# Side-chain swaps in a nanobody against a DUF306 protein

The target is a DUF306 domain-containing protein from Pseudomonadota, possibly just one domain of it.

Target sequence: MAAAPDPAVLGAWRIEQARSEPLLDRSAARVDFGPDGQLAGNGSCNTLRGRYTLSGNTLKIGPIVTTRMACATPTMEQEDRVLTALERAATARVPPHGFLTLADADGAVLLRASRIGAKP

Starting binder, a 117-residue nanobody: QLQLVESGGGLVQAGGSLRLSCTASGSARVMGWFRQGPGKEREFVAVIDWDTGSTYYVDSVKGRFTISRDNAKNTLYLQMNSLKSEDTAVYYCAASRGETIGRSFYWGKGTRVTVSS

Structure prediction before any mutation:
Amino acid sequence: MAAAPDPAVLGAWRIEQARSEPLLDRSAARVDFGPDGQLAGNGSCNTLRGRYTLSGNTLKIGPIVTTRMACATPTMEQEDRVLTALERAATARVPPHGFLTLADADGAVLLRASRIGAKP
Amino acid sequence: QLQLVESGGGLVQAGGSLRLSCTASGSARVMGWFRQGPGKEREFVAVIDWDTGSTYYVDSVKGRFTISRDNAKNTLYLQMNSLKSEDTAVYYCAASRGETIGRSFYWGKGTRVTVSS
Repeated sequence: MAAAPDPAVLGAWRIEQARSEPLLDRSAARVDFGPDGQLAGNGSCNTLRGRYTLSGNTLKIGPIVTTRMACATPTMEQEDRVLTALERAATARVPPHGFLTLADADGAVLLRASRIGAKP
Repeated sequence: QLQLVESGGGLVQAGGSLRLSCTASGSARVMGWFRQGPGKEREFVAVIDWDTGSTYYVDSVKGRFTISRDNAKNTLYLQMNSLKSEDTAVYYCAASRGETIGRSFYWGKGTRVTVSS
């Protein structure tokens, strides 16, 4: 990678909200921002893999590949919101002691997540 | 409706090479290749973001397969080098108008690749 990601964004995150909707209880939704620009995670039902770039706060995610499992309708609707949020994300911020926040190019919040393993 | 037509499959000896092609009838944001081996489920192989050129590969093909595109011909390619018997499969072209492949999308009919020892 020519540019290193912001260290605060690296690692695994449990997704708490996507496109203004809190996620369902017991959600599997998560993203892991790897140090080499690899994205991994779960959209709620399906695993996801892909690429991202992050320079300062400017985030670009894509391409994304998911599995094609079927889950209950509310879970699939939630997954659609999560994947849409990832596809539209343009910025990423992690304030001290705060949630990861992904926003679109206009600054509208798309996704909020809490760090998994929040002991670093 | 987006139509996808694959070509380039065939019989090849282990260690050999093949190039698969997929011509699309219209625009897509991401395109990629999946494959289905005998008795196995269809699995992801490689994907390219048509706009940015960013690629992602399944680990088992990294360094051997190269996905690429020709925008003028609206054609996706998969160059397969150092082929192994486990690469034997029907290869399917896939396309999405969004950035994610694996959600409800367009598929070709497939092209068969057989790798013999």

The site spans the target's strand residues Arg49 to Arg51 and Lys60 to Thr66, loop residues including Arg68, and a helical face bearing Glu79, Asp80, Leu83 and Glu87. Numbering runs sequentially along each chain, with no antibody scheme. All structures and outcomes here are computed predictions, and real binding may differ.

## E99R

The binder's Glu99 lies against target Glu87 and forms a backbone hydrogen bond with Ile64. Where E99R is made, predicted affinity climbs sharply, and this mutant becomes the parent sequence.

Arg99 keeps those contacts and adds hydrogen bonds to the backbones of target Ile61 and Glu87, while binder Arg103 gains a salt bridge to Glu79. Removing an acid from beside Glu87 probably relieves repulsion.

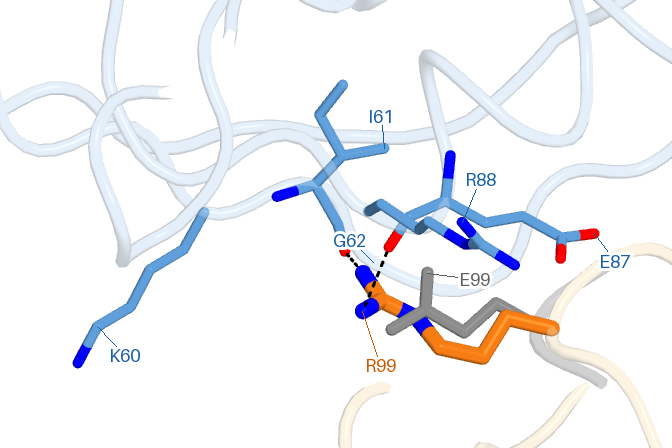
E99R, with the old side chain gray, the new one orange, and target residues including Ile61 and Glu87 blue. In every panel, a dashed line is a polar contact in that particular model; the description keeps to bonds found in a majority of the models.

## R103D

The binder's Arg103 forms salt bridges with Glu79 and Asp80 on the target's helix. Once R103D is made, the binder is expected to grip far more loosely than the parent sequence does.

No reliable pose emerges, but an aspartate facing two acids would likely be repelled. Arg103 stays.

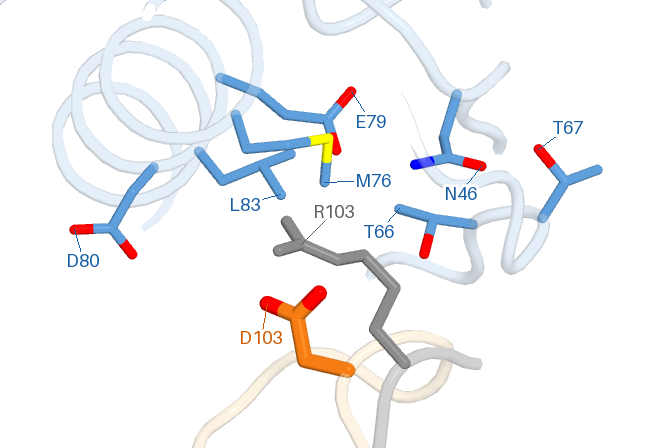
R103D beside target Glu79, Asp80 and Leu83.

## T55W

The binder's Thr55 only grazes target Arg51. With T55W, modelled binding stays put, and the swap is not kept.

Trp55 rests against Arg51 and binder Arg103 shifts its contacts along the helix, while binder Tyr56 leaves Val65. The gains and losses may cancel.

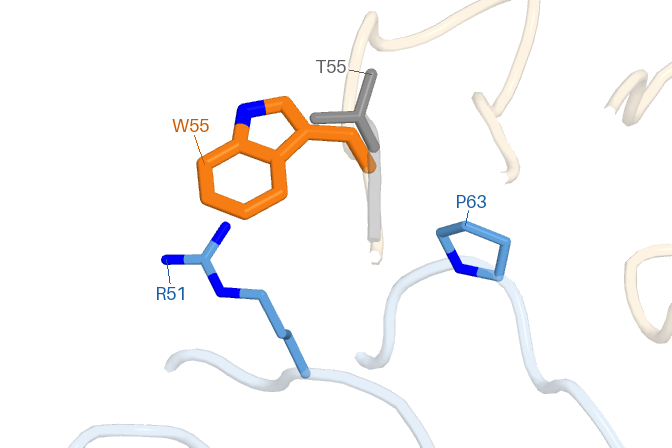
T55W with target Arg51 and Pro63.

## T100Y

The binder's Thr100 touches target Ile64 and hydrogen-bonds to Glu87 through both backbone and side chain. The change is T100Y; the predicted hold on the target is looser.

Tyr100 reaches target Leu83 as well as Ile64 but gives up the bonds to Glu87. The ring may be too bulky to sit as threonine does, and it is dropped.

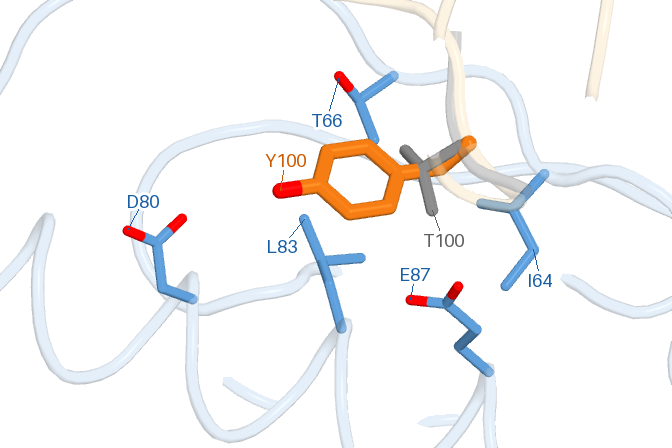
T100Y among target Ile64, Leu83 and Glu87.

## I101Y

The binder's Ile101 pairs its backbone with target Ile64 and Thr66 and leans on Val65. Set against the parent sequence, the I101Y mutant is predicted to bind more weakly.

Tyr101 keeps these contacts, but binder Val30, Val47 and Thr100 lose packing along the same target strand. The larger ring probably unsettles its neighbours, and Ile101 stays.

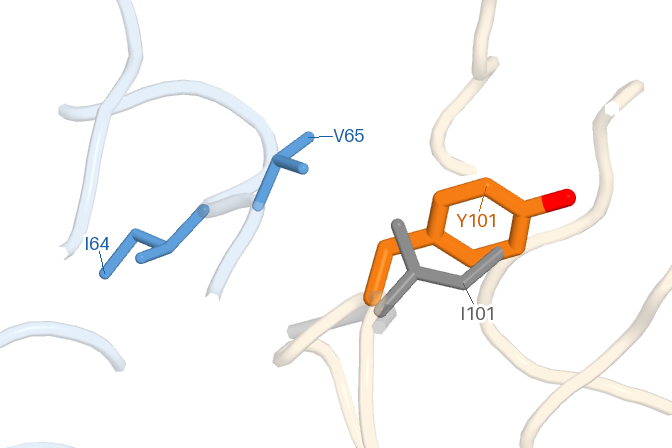
I101Y next to target Ile64 and Val65.

## T100N

This swap puts asparagine in place of binder Thr100, which contacts target Ile64 and Glu87. Where T100N is made, computed affinity falls.

Asn100 trades both partners for a hydrogen bond to target Thr66, and binder Ile101 loses its backbone bond to that residue. Compact, branched threonine seems to fit better than either replacement, and it remains.

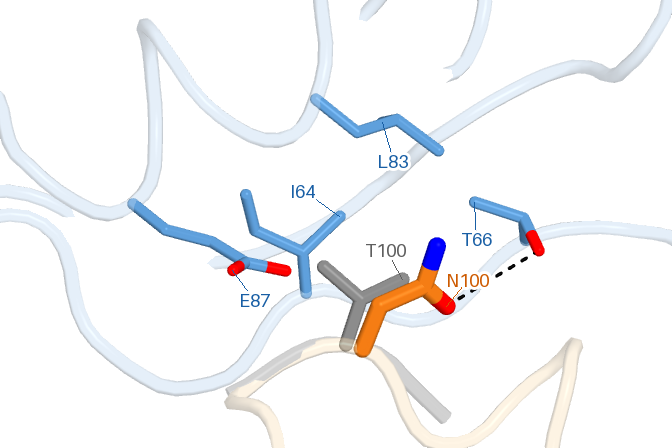
T100N with target Ile64, Thr66 and Glu87.

## D49N and S104T

The binder's Asp49 sits against target Pro63, while its Ser104 has no consistent partner. Once D49N and S104T are made, the predicted grip is much looser than that of the parent sequence.

The mutant cannot be placed with confidence, so contacts offer no explanation and neither swap can be blamed alone. Both are discarded.

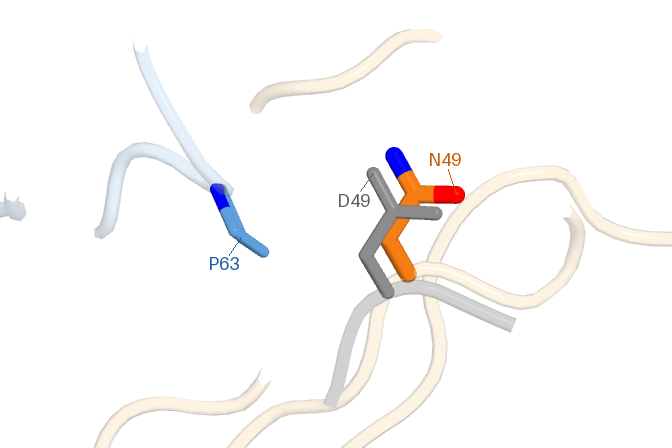
D49N beside target Pro63.

## R99K and F105D

The binder's Arg99 bonds to the backbones of target Ile61, Ile64 and Glu87; its Phe105 makes no lasting contact. With R99K and F105D, predicted binding goes up greatly, and both swaps enter the parent sequence.

Lys99 repeats arginine's contacts, and Asp105 has no steady partner either. Binder Phe34 now meets Val65, while Asp49 and Tyr56 lose some packing. These shifts do not explain so large a gain, and the credit cannot be divided.

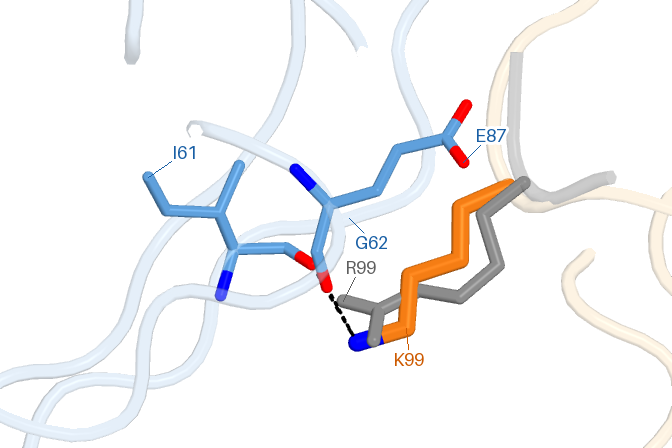
R99K with target Ile61, Gly62 and Glu87.

## Y56F

The binder's Tyr56 lies across target Arg49, Gly50 and Arg51. The change is Y56F; the modelled hold is neither tighter nor looser.

Phe56 covers the same residues, suggesting that the ring does the packing and the hydroxyl adds little. The parent sequence keeps Tyr56.

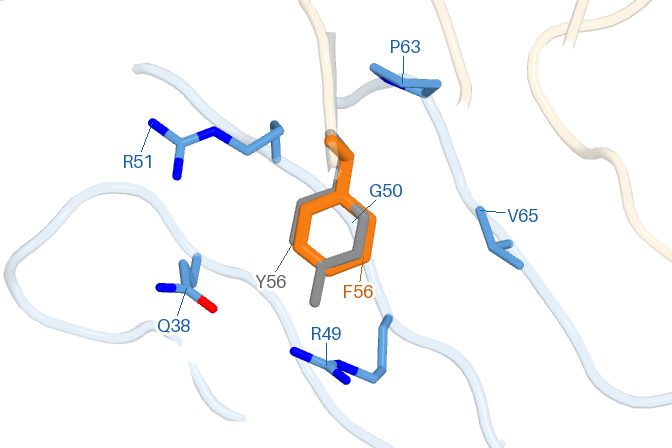
Y56F alongside target Arg49, Gly50 and Arg51.

## K99W and R103M

The binder's Lys99 bonds to target Ile61, Ile64 and Glu87, and its Arg103 pairs with Glu79 and Asp80. Compared with the parent sequence, the mutant carrying K99W and R103M is predicted to bind far more weakly.

Trp99 only touches Glu87, without the backbone pairing to Ile64, and Met103 only touches Thr66. Tryptophan's bulk may disturb that pairing, though the two swaps are not separated. Neither is kept.

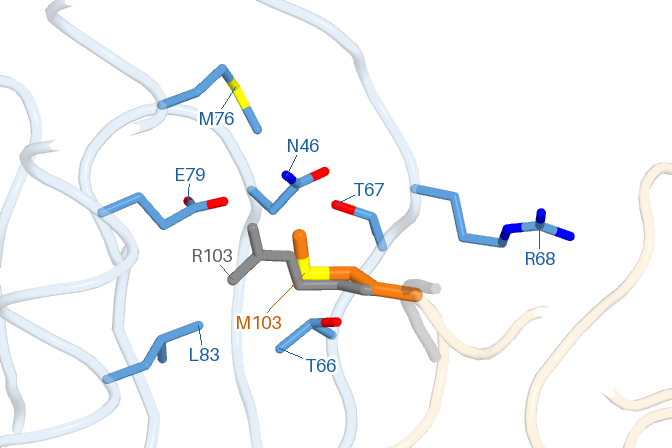
R103M among target Thr66, Arg68, Glu79 and Leu83.

## K99A

The side chain of binder Lys99 reaches the backbones of target Ile61 and Glu87. Where K99A is made, predicted affinity climbs, and this mutant becomes the parent sequence.

Ala99 loses those bonds but still pairs with Ile64, and its backbone now bonds to Glu87 as binder Thr100 lets go. Binder Arg29 takes up the bond to Ile61. Position 99 apparently needs no positive charge, and a small residue may let the loop settle.

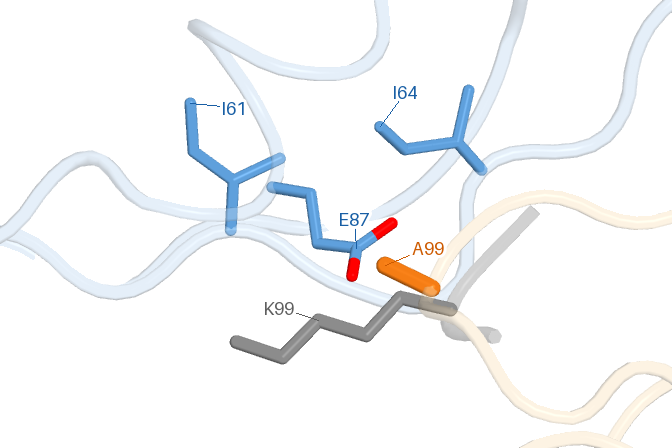
K99A with target Ile61, Ile64 and Glu87.

## S54D

The binder's Ser54 touches target Arg51. Once S54D is made, the binder is expected to grip about as tightly as the parent sequence does.

Asp54 adds a salt bridge to Arg51, but the cost of stripping water from both charges may offset the attraction. Ser54 stays.

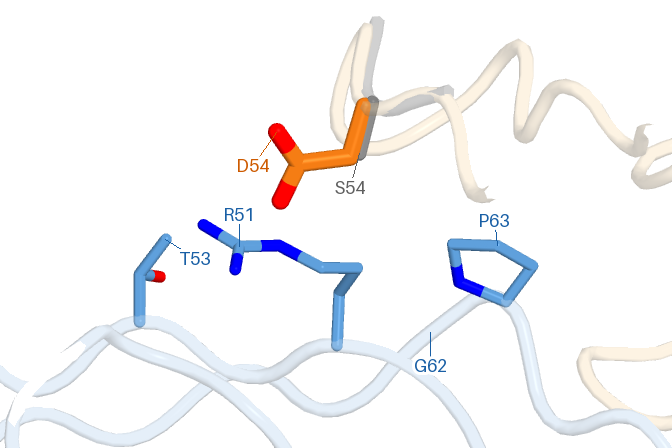
S54D near target Arg51, Thr53 and Pro63.

## R29V

The binder's Arg29 hydrogen-bonds to the backbone of target Ile61 while sitting near the like charge of Lys60. With R29V, computed binding goes down steeply, and the swap is dropped.

Val29 makes no stable contact, and binder Asp49 and Thr52 lose their packing on the target strand. Arginine's reach to Ile61 seems to outweigh any repulsion from Lys60.

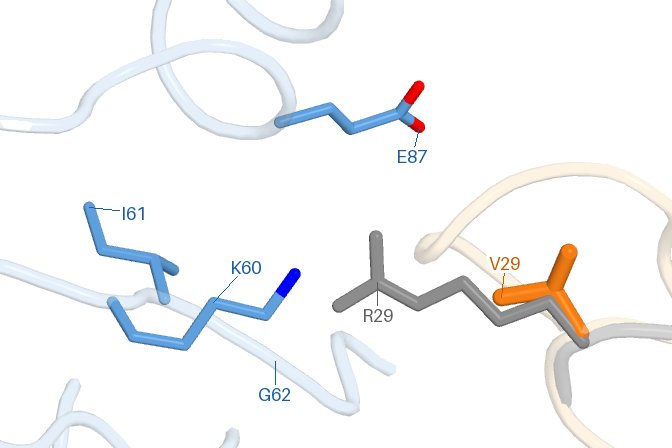
R29V with target Lys60, Ile61 and Gly62.

## V47I

The binder's Val47 rests on target Pro63 and Val65. The change is V47I; the predicted hold is essentially unchanged.

Ile47 keeps Pro63 but loses Val65, while binder Arg103 picks up contacts along the helix. The extra carbon seems tolerated without benefit, and Val47 remains.

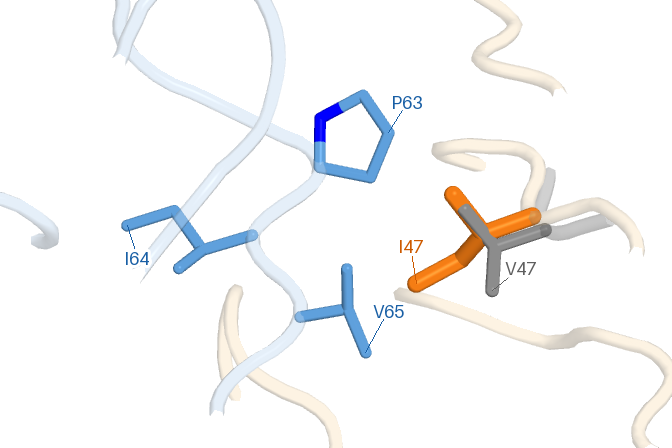
V47I beside target Pro63, Ile64 and Val65.

## R103A

The binder's Arg103 lies against target Arg68 and forms salt bridges with Glu79 and Asp80. The R103A mutant and the parent sequence are predicted to bind about equally.

Ala103 retains only the Arg68 contact, so the salt bridges appear to add little here. This suggests that R103D suffers mainly from its added negative charge. The swap is not carried forward.

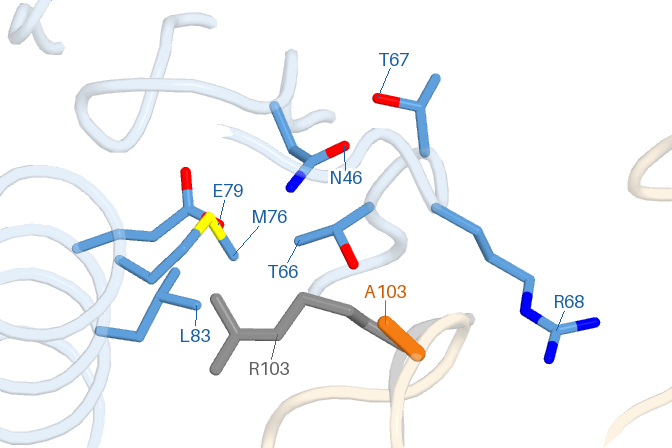
R103A among target Thr66, Arg68 and Glu79.

## I101Y with Ala99 and Asp105 in place

The binder's Ile101 still pairs with target Ile64 and Thr66 and touches Val65. Where I101Y is made in this background, modelled affinity drops.

Tyr101 keeps only the backbone bond to Ile64, and binder Val47 also loses Val65. The ring again seems a poor fit along this strand, and Ile101 stays.

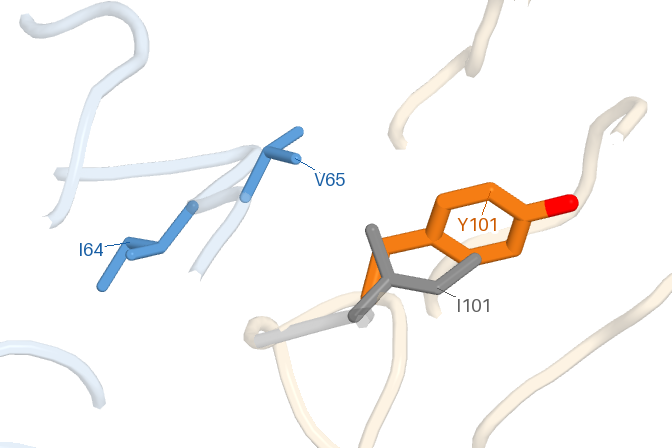
I101Y with target Ile64 and Val65.

## V47L and A99V

The binder's Val47 touches target Pro63 and Val65, and its Ala99 backbone bonds to Ile64 and Glu87. Once V47L and A99V are made, the expected grip is far looser than that of the parent sequence.

Leu47 keeps both contacts, but Val99 loses the hydrogen bond to Glu87, and binder Arg29 releases Ile61. Branching at position 99 may crowd the loop, although leucine could also contribute. Neither swap is kept.

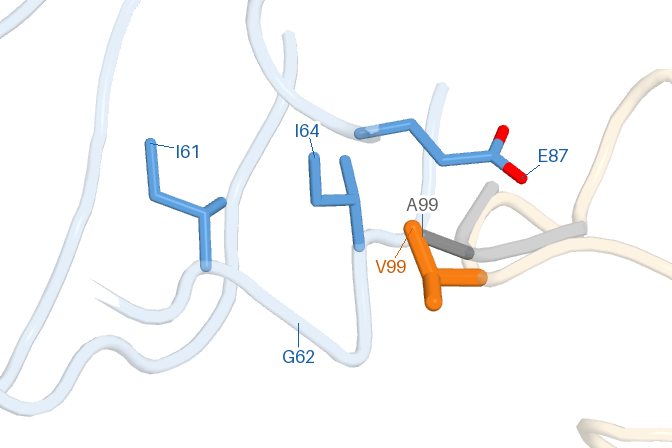
A99V near target Ile61, Ile64 and Glu87.

## V47L and D49H

The binder's Val47 and Asp49 together cover target Gly62, Pro63 and Val65. With V47L and D49H, predicted binding goes down sharply, and the parent sequence stands.

There is no trustworthy pose to inspect. Larger side chains may crowd the strand, or the aspartate itself may matter, since both mutants lacking it fare poorly. Each carries a second swap, so this remains uncertain.

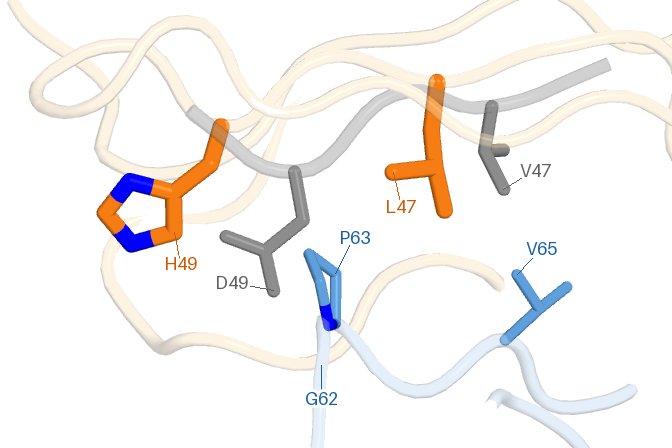
V47L and D49H with target Gly62, Pro63 and Val65.

## E99A and F105D relative to the start

The best design overall comes from the K99A mutant. It differs from the start by E99A and F105D and is predicted to bind far more tightly, with a confidently modelled interface.

Final sequence: QLQLVESGGGLVQAGGSLRLSCTASGSARVMGWFRQGPGKEREFVAVIDWDTGSTYYVDSVKGRFTISRDNAKNTLYLQMNSLKSEDTAVYYCAASRGATIGRSDYWGKGTRVTVSS

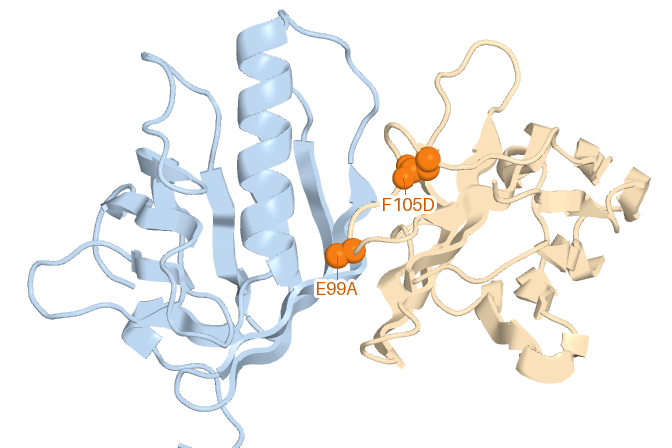
The whole final complex, with the target pale blue, the binder pale orange, and the changed side chains Ala99 and Asp105 as orange spheres.

## What this target wants from a binder

The predictions favor a loop whose backbone, at binder positions 99 and 101, pairs with target Ile64 and Thr66. They prefer small alanine at 99, compact threonine at 100 and aliphatic isoleucine at 101, supported by a long Arg29 that reaches target Ile61.

Binder Val30, Phe34, Phe44 and Val47 give hydrophobic cover to target Pro63 and Val65, and either tyrosine or phenylalanine at 56 suits the neighbouring strand. Binder Asp49 and Asp105 are worth keeping, though neither is tested alone. Salt bridges from positions 54 and 103 bring little predicted benefit.

The predictions argue against acids at 99 or 103 facing the acidic helix, tyrosine at 100 or 101, asparagine at 100 and valine at 29. Less certainly, because the evidence comes from paired swaps, they also disfavor tryptophan or valine at 99 and leucine at 47.